Researcher: A histidine sits in the middle of this site, on a helix, with acidic and basic neighbours. What are we looking at?

Modeller: The target is a core-binding (CB) domain-containing protein from Xenorhabdus cabanillasii, and the binder is a nanobody. Every structure and outcome here is computed; no affinity has been measured, so whether any design really binds is unknown.

Researcher: These are the starting sequences, each numbered straight through from its first residue, not by an antibody scheme.
Target: MRAAELERNGVSTQNDTEDLTVGDLLHKYLNDPDLGGKAGKTKKYVLNMLLDSDLSKLTLSELSVSHIIEYCKQRRSTGITPSTINHDVSYLTSVLKSAKPIYNIDYVSNPAYEARPLLIQMG
Starting binder: QVQLQESGGGLVQAGGSLRLSCAASERTSSILSMGWFRQAPGREREFLAQIYWRAGDTYYAESVKDRTTISRDNAKNTVYLEMNNLNADDTGIYFCAAAERYRRLKGGNADYWGQGTQVTVSS

Folding the sequences together gives this model.
Amino acid sequence: MRAAELERNGVSTQNDTEDLTVGDLLHKYLNDPDLGGKAGKTKKYVLNMLLDSDLSKLTLSELSVSHIIEYCKQRRSTGITPSTINHDVSYLTSVLKSAKPIYNIDYVSNPAYEARPLLIQMG
Amino acid sequence: QVQLQESGGGLVQAGGSLRLSCAASERTSSILSMGWFRQAPGREREFLAQIYWRAGDTYYAESVKDRTTISRDNAKNTVYLEMNNLNADDTGIYFCAAAERYRRLKGGNADYWGQGTQVTVSS
């Protein structure tokens, strides 16, 4: 994806500010015509739900595997199935992978990816 | 309490340019974005532009996109609107707006509004 195409659609690839949040990245992804813009209804729904969650307030550097697991436990307590939660986490994995190669954000960790084996083992 | 104060309005000749400023009265981490609207006499308030503080993402109304620039100075808690090639249809009251949630202001979903500044374009 070209940086010029993103800028034409209002998504900045000059990220000079420190400590962008998970919410900032989710918002860029959702407004990306080639990624979030092409996403199906379920993926858009899940990413918007994450955008409205407490996870979105964390900076990318603060986001940890334990934050992901706690979020998933809270969702499971409301009756959501483990299979659904695992799919939702995989969408976040995709978003985190986009940070450096697409938006030029200096972030390569993926706590959502790291959490998935643990979530599967826990059931 | 966040208070928004617009400045830079007044009388402008057709073909000229305007530069408006909007200062937030206090720093607050809860404001995610700011933007501009205008209201011509007898018309509904019209979205013009929006900018996100940290991420720098910008959005414009299609009707003004080619001649309008929104920018920010985070140190001064200030956003700016520049619009070129003004005509009589640009006459109206220009309002600053701010939002505490990730959303497009286009729908009028601002959390704070300034009092507005009059811009009059002479033909």

Modeller: That histidine is the target's His27. In the starting model, binder Tyr52 and Tyr59 in CDR2 and Tyr102 in CDR3 all lie against it. Around it, binder Arg54 pairs with the target's Asp24, and binder Asp57 with the target's Lys28.

Researcher: Start with Arg54 in CDR2. Rate p.Arg54Glu: helps, hurts, or neutral?

Modeller: Hurts, and by a large margin in the prediction. Arg54 forms a salt bridge with the target's Asp24. With Glu54 the model finds no dependable placement on the target, probably because a negative charge now faces a negative one. The starting design remains the parent.

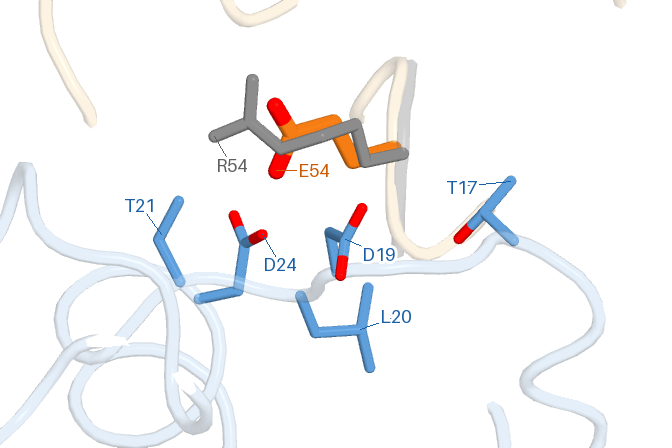
p.Arg54Glu laid onto the parent's pose, old side chain gray, new one orange, and target residues including Asp19, Thr21 and Asp24 blue. Throughout, dashed lines are the polar contacts of just the one model drawn; the discussion ignores those that don't recur across predictions.

Researcher: Next, a pair: p.Leu32Val in CDR1 with p.Tyr52Met in CDR2. Better, worse, or tie?

Modeller: Better, as predicted. Tyr52 lies against the target's His27 and hydrogen-bonds to it; Met52 keeps only the packing. Val32 just grazes the target's Lys57, where Leu32 has no steady contact. Elsewhere binder Tyr59 gains a hydrogen bond to His27, while Arg54 gives up its salt bridge with Asp24. A flexible, nonpolar methionine may suit the histidine's flat face, but the two mutations come together, so neither can claim the gain. Both carry forward into the new parent.

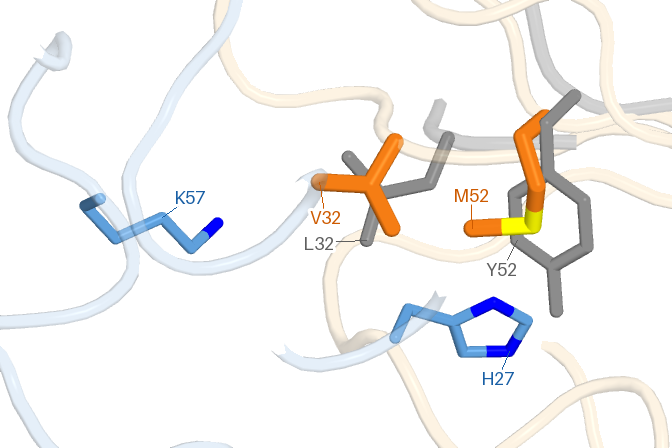
p.Tyr52Met and p.Leu32Val, with the target's His27 and Lys57.

Researcher: Were the binder to carry p.Met52His, how would it fare against the parent?

Modeller: Likely much worse than the parent. Met52 rests on the target's His27, and with His52 the model loses any reliable pose. Histidine is more polar than methionine, so it is probably a poorer packing partner here. Met52 stays.

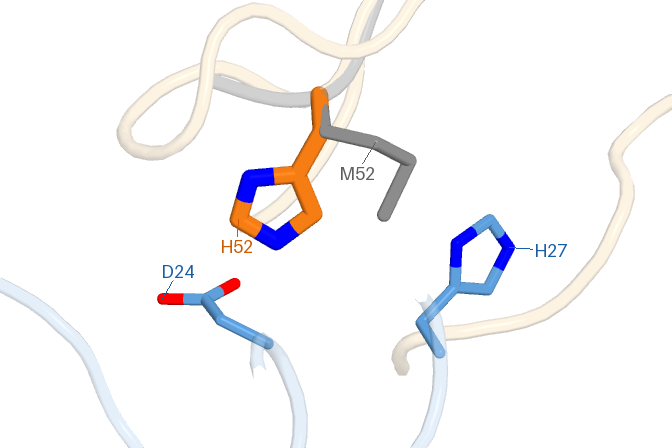
p.Met52His laid onto the parent's pose, with the target's Asp24 and His27.

Researcher: Back to position 54. Does p.Arg54Tyr improve or worsen binding to the target?

Modeller: It worsens it, and the predicted drop is large. In the current parent, Arg54 lies against the target's Asp19 and Thr21, and its side chain hydrogen-bonds to the backbone of Asp19. Tyr54 leaves no trustworthy pose. Tyrosine can pack and hydrogen-bond, but it lacks the positive charge that probably suits this acidic patch. The parent is unchanged.

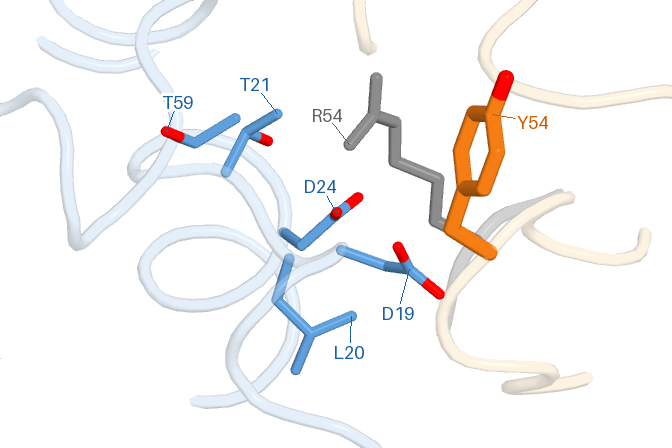
p.Arg54Tyr laid onto the parent's pose, with target residues including Asp19, Thr21 and Asp24.

Researcher: Now a CDR3 residue away from the contacts. Rate p.Asn109Gly: helps, hurts, or neutral?

Modeller: Neutral, by prediction. Neither Asn109 nor Gly109 steadily touches the target. Some neighbouring contacts do fade: binder Tyr102 loses its hydrogen bond to the backbone of the target's Asp24, and binder Arg103 no longer lies against the target's Asn48 and Leu51. The unchanged outcome suggests those contacts are not decisive by themselves. Asn109 is kept.

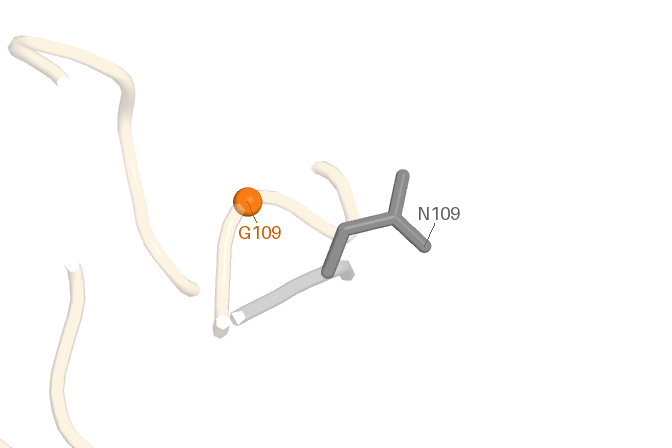
p.Asn109Gly, with no target residue close enough to be drawn.

Researcher: Then Arg103 itself, in CDR3. Tag p.Arg103Lys: better, worse, or tie?

Modeller: A predicted tie. Arg103 lies against the target's Asn48 and Leu51 and forms a salt bridge with its Asp52. Lys103 keeps the salt bridge but not the packing, and binder Arg104 picks up a hydrogen bond to the target's Asn31. Keeping the positive charge near Asp52 probably matters more than the exact side chain. The parent keeps Arg103.

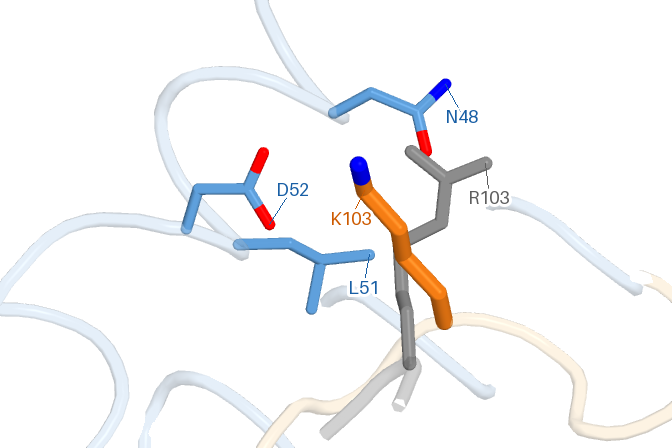
p.Arg103Lys, with the target's Asn48, Leu51 and Asp52.

Researcher: Two more in CDR3: p.Arg101Gly with p.Tyr102His. How would that binder fare against the parent?

Modeller: Likely worse than the parent. Position 101 has no steady target contact before or after. Tyr102 is busy: it hydrogen-bonds to the target's Thr21 and Asp24 and lies against Gly23, Asp24, His27 and Leu51. His102 keeps part of that but loses the Thr21 bond, and binder Arg103 loses its contacts with Asn48, Leu51 and Asp52. Histidine's smaller ring may cover less of the site, though the pair leaves the blame unassigned. Neither mutation is kept.

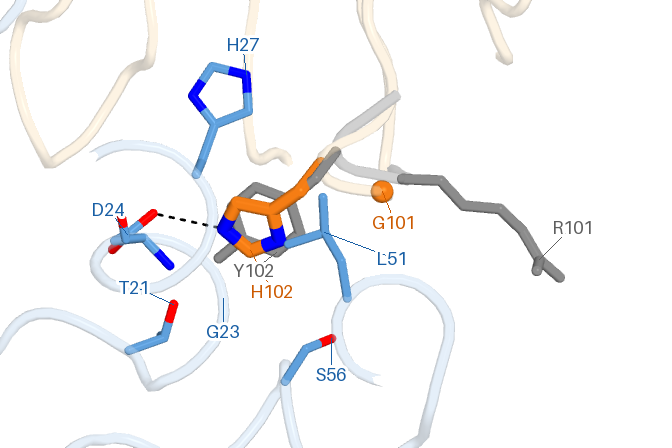
p.Arg101Gly and p.Tyr102His, with target residues including Thr21, Asp24, His27 and Leu51.

Researcher: In CDR2, does p.Ala55Gln improve or worsen binding?

Modeller: It worsens it, with a large predicted loss. Ala55 only brushes the target's Leu20, Asp24 and Lys28. With Gln55 the model has no pose worth trusting, perhaps because the longer side chain crowds a tight spot. Ala55 stays.

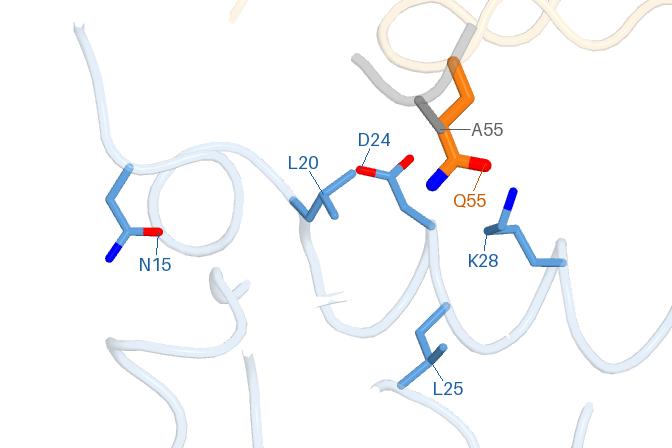
p.Ala55Gln, with target residues including Leu20, Asp24 and Lys28.

Researcher: And going smaller at the same place? Rate p.Ala55Gly: helps, hurts, or neutral?

Modeller: Hurts, again by a large predicted margin. Gly55 still grazes the target's Leu20 and Asp24 but no longer reaches Lys28, and binder Arg103 stops lying against Asn48 and Leu51. Those Arg103 contacts also vanish with p.Asn109Gly, which ties, so the contacts don't fully explain this drop. The parent holds.

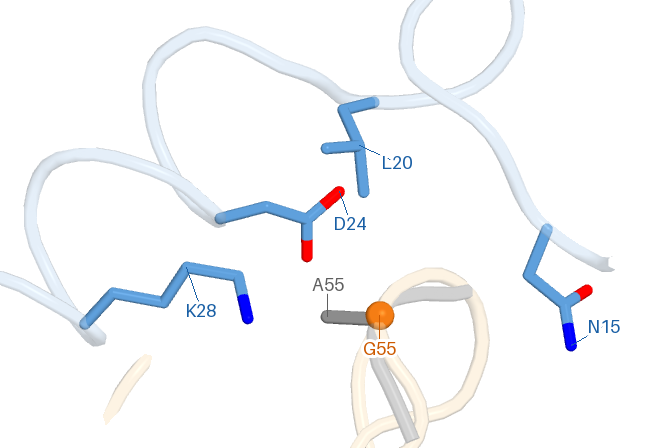
p.Ala55Gly, with the target's Asn15, Leu20, Asp24 and Lys28.

Researcher: Next door, Gly56 has no steady target contact. Tag p.Gly56Asp: better, worse, or tie?

Modeller: Worse, and far worse in the prediction, even though Asp56 gains a salt bridge with the target's Lys28. The whole pose shifts: binder Tyr59 no longer lies against the target's Asn31, and Arg103 leaves Asn48 and Leu51. One new charge pair apparently doesn't repay that rearrangement. Gly56 remains.

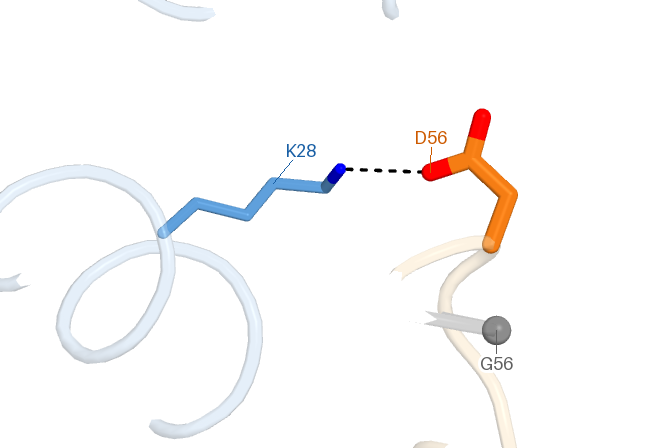
p.Gly56Asp, with the target's Lys28.

Researcher: What if Tyr102 in CDR3 becomes acidic? How would p.Tyr102Glu fare against the parent?

Modeller: Likely far worse than the parent. Tyr102's hydrogen bonds to the target's Thr21 and Asp24, and its broad packing, give way to a model with no convincing pose. Glutamate brings a negative charge towards Asp24 and has no aromatic ring, so repulsion is a likely cause. Tyr102 is retained.

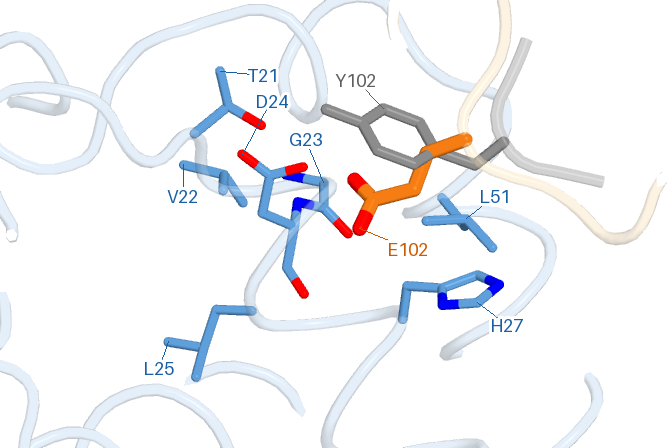
p.Tyr102Glu laid onto the parent's pose, with target residues including Thr21, Asp24, His27 and Leu51.

Researcher: Position 52 again, with an aromatic ring. Does p.Met52Phe improve or worsen binding?

Modeller: It worsens it, by prediction. Phe52 still lies against the target's His27, but the pose shifts, and binder Tyr59 loses both its hydrogen bond to His27 and its packing on Asn31. The ring is bulkier and stiffer than methionine, which may displace its neighbours. Met52 is kept.

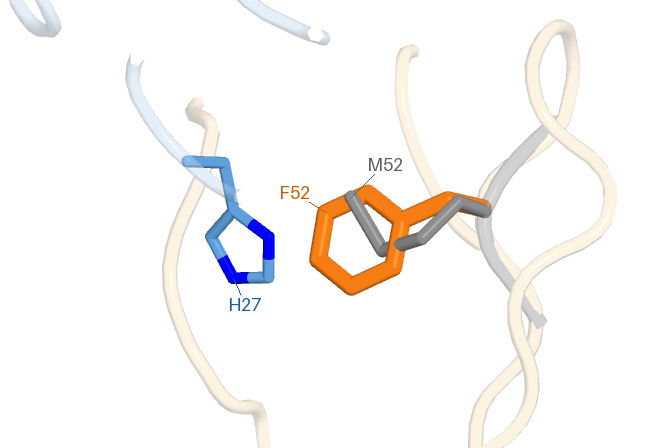
p.Met52Phe, with the old binder laid onto the new pose and the target's His27.

Researcher: Another pair: p.Ser33Ala in CDR1 with p.Tyr102His in CDR3. Helps, hurts, or neutral?

Modeller: Hurts, with a large predicted drop. Ser33 has no steady target contact, while Tyr102 anchors CDR3 around the target's Asp24 and His27. Together the mutations leave the model without a believable pose. Losing tyrosine's larger ring is a plausible reason, but this pair can't separate the two effects. Neither is carried forward.

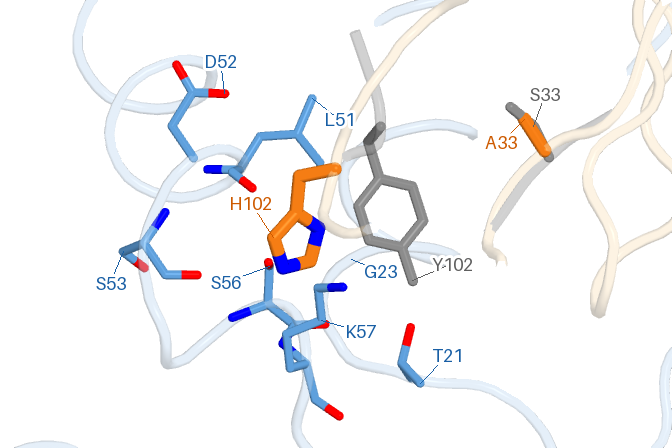
p.Ser33Ala and p.Tyr102His laid onto the parent's pose, with target residues including Thr21, Gly23, Leu51 and Asp52.

Researcher: Lys106, also in CDR3, just brushes the target's Asn31. Tag p.Lys106Leu: better, worse, or tie?

Modeller: Better, the model predicts. Leu106 grazes both His27 and Asn31 of the target. A nonpolar side chain may sit more comfortably beside the histidine than a charged lysine, though such light contacts explain little. Leu106 joins Val32 and Met52 in the new parent.

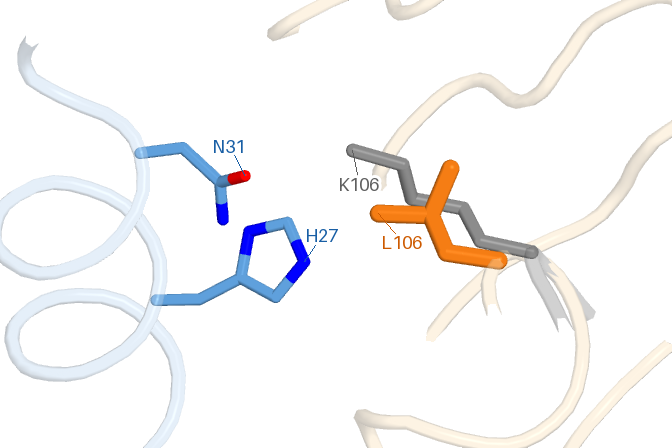
p.Lys106Leu, with the target's His27 and Asn31.

Researcher: With that parent, p.Ala55Gln comes up again. How would it fare now?

Modeller: Likely on par with the parent. Here Gln55 lies against the target's Asp24 in a shifted pose, while binder Asp57 loses its packing on Lys28 and Tyr59 its hydrogen bond to His27. The shift may make room for the longer side chain, so the penalty for glutamine seems to depend on the rest of the binder. With no gain, Ala55 stays.

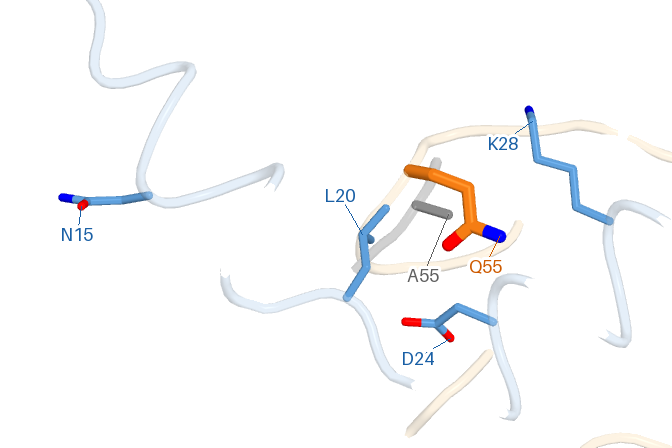
p.Ala55Gln, with the target's Asn15, Leu20, Asp24 and Lys28.

Researcher: Does p.Tyr102Asn together with p.Arg103Pro improve or worsen binding?

Modeller: It worsens it, by a wide predicted margin. Asn102 swaps Tyr102's network for one hydrogen bond to the target's Asp52. Pro103 lies against His27 and Leu51 but can't form Arg103's salt bridge with Asp52. Binder Arg104 gains contacts with Asn48 and Leu51, yet the shifted pose still fares badly. Losing an aromatic ring and a positive charge probably both count, in unknown shares. The parent stands.

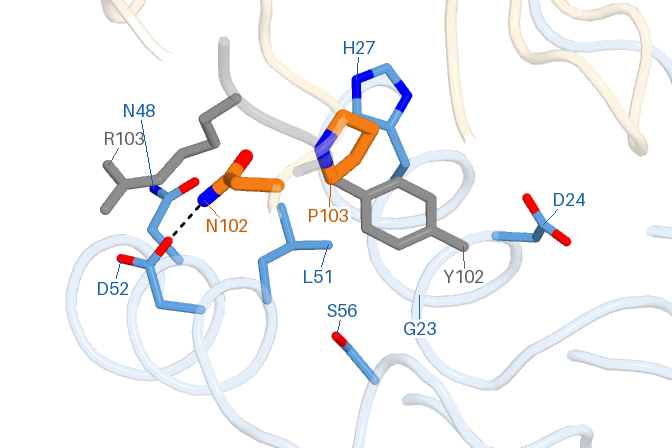
p.Tyr102Asn and p.Arg103Pro, with target residues including Asp24, His27, Leu51 and Asp52.

Researcher: And p.Tyr102Glu in this parent: helps, hurts, or neutral?

Modeller: Hurts, and the predicted loss is again large. This time there is a pose to read. Glu102 still lies against the target's Gly23, His27 and Leu51, and its backbone hydrogen-bonds to His27, but its negative charge sits close to Asp24. Like charges probably repel there. Tyr102 remains.

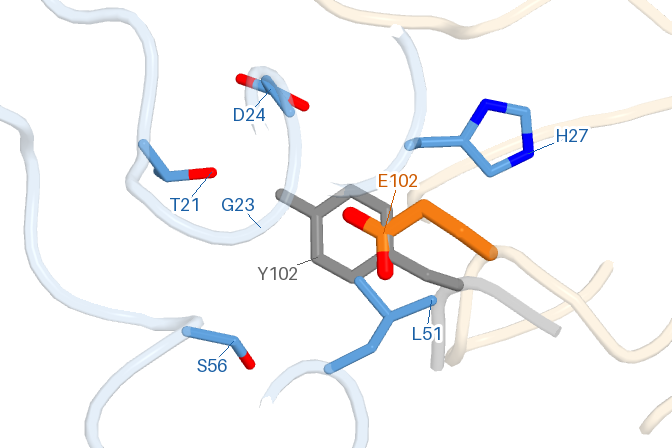
p.Tyr102Glu, with target residues including Gly23, Asp24, His27 and Leu51.

Researcher: Take p.Ser33Ala in CDR1 alone. Better, worse, or tie?

Modeller: Better, as predicted. Neither Ser33 nor Ala33 steadily touches the target, so the contacts don't explain the gain. It does make p.Tyr102His the likelier culprit in the earlier pair, with the caution that the parent has changed since. Ala33 is carried forward.

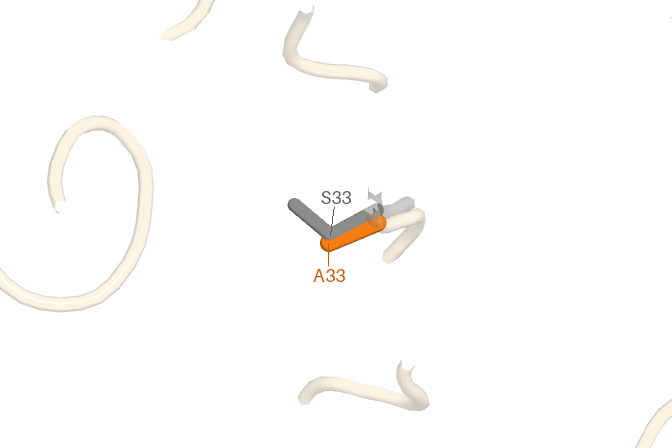
p.Ser33Ala, with no target residue close enough to be drawn.

Researcher: So which design is the overall best?

Modeller: This last one, carrying p.Leu32Val, p.Ser33Ala, p.Tyr52Met and p.Lys106Leu. It is predicted to be far better than the start, with moderate confidence in its modelled interface.
Final binder: QVQLQESGGGLVQAGGSLRLSCAASERTSSIVAMGWFRQAPGREREFLAQIMWRAGDTYYAESVKDRTTISRDNAKNTVYLEMNNLNADDTGIYFCAAAERYRRLLGGNADYWGQGTQVTVSS

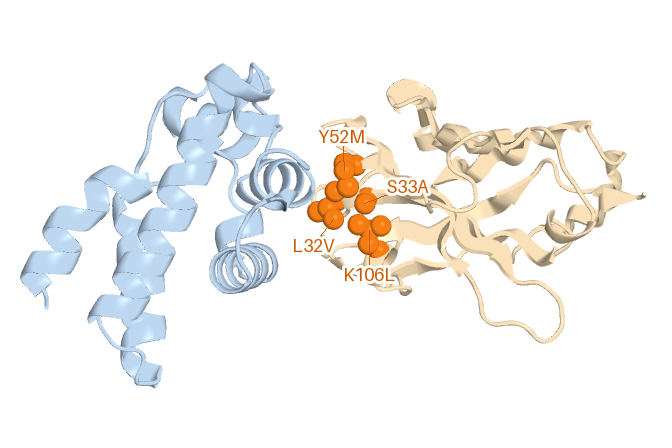
The whole final complex, target pale blue and binder pale orange, with the side chains that differ from the start as orange spheres.

Researcher: What does this target want from a binder?

Modeller: The predictions favor a positive charge at binder position 54, near the target's Asp19 and Asp24; arginine does this, while glutamate and tyrosine both fail badly. At 102 they favor tyrosine, which reaches Thr21, Asp24, His27 and Leu51 together. Glutamate there is strongly disfavored, and histidine and asparagine look poor, though those were only modelled alongside other mutations.

Researcher: And around the histidine?

Modeller: At 52, methionine looks best against His27. Phenylalanine and histidine are disfavored, and the gain over tyrosine arrived together with Val32. Tyr59 also lies against His27, and Asp57 pairs with Lys28; neither was varied. At 103, arginine or lysine can pair with Asp52, while proline was only modelled beside Asn102.

Researcher: What about the quieter positions?

Modeller: Small changes there can still matter. The predictions favor alanine at 55, with glycine costly and glutamine dependent on the background, and glycine rather than aspartate at 56. Leucine at 106 and alanine at 33 look favorable, for reasons the contacts barely show. Above all, avoid placing negative charge near Asp24, and don't count a new salt bridge as a gain if it shifts the whole pose.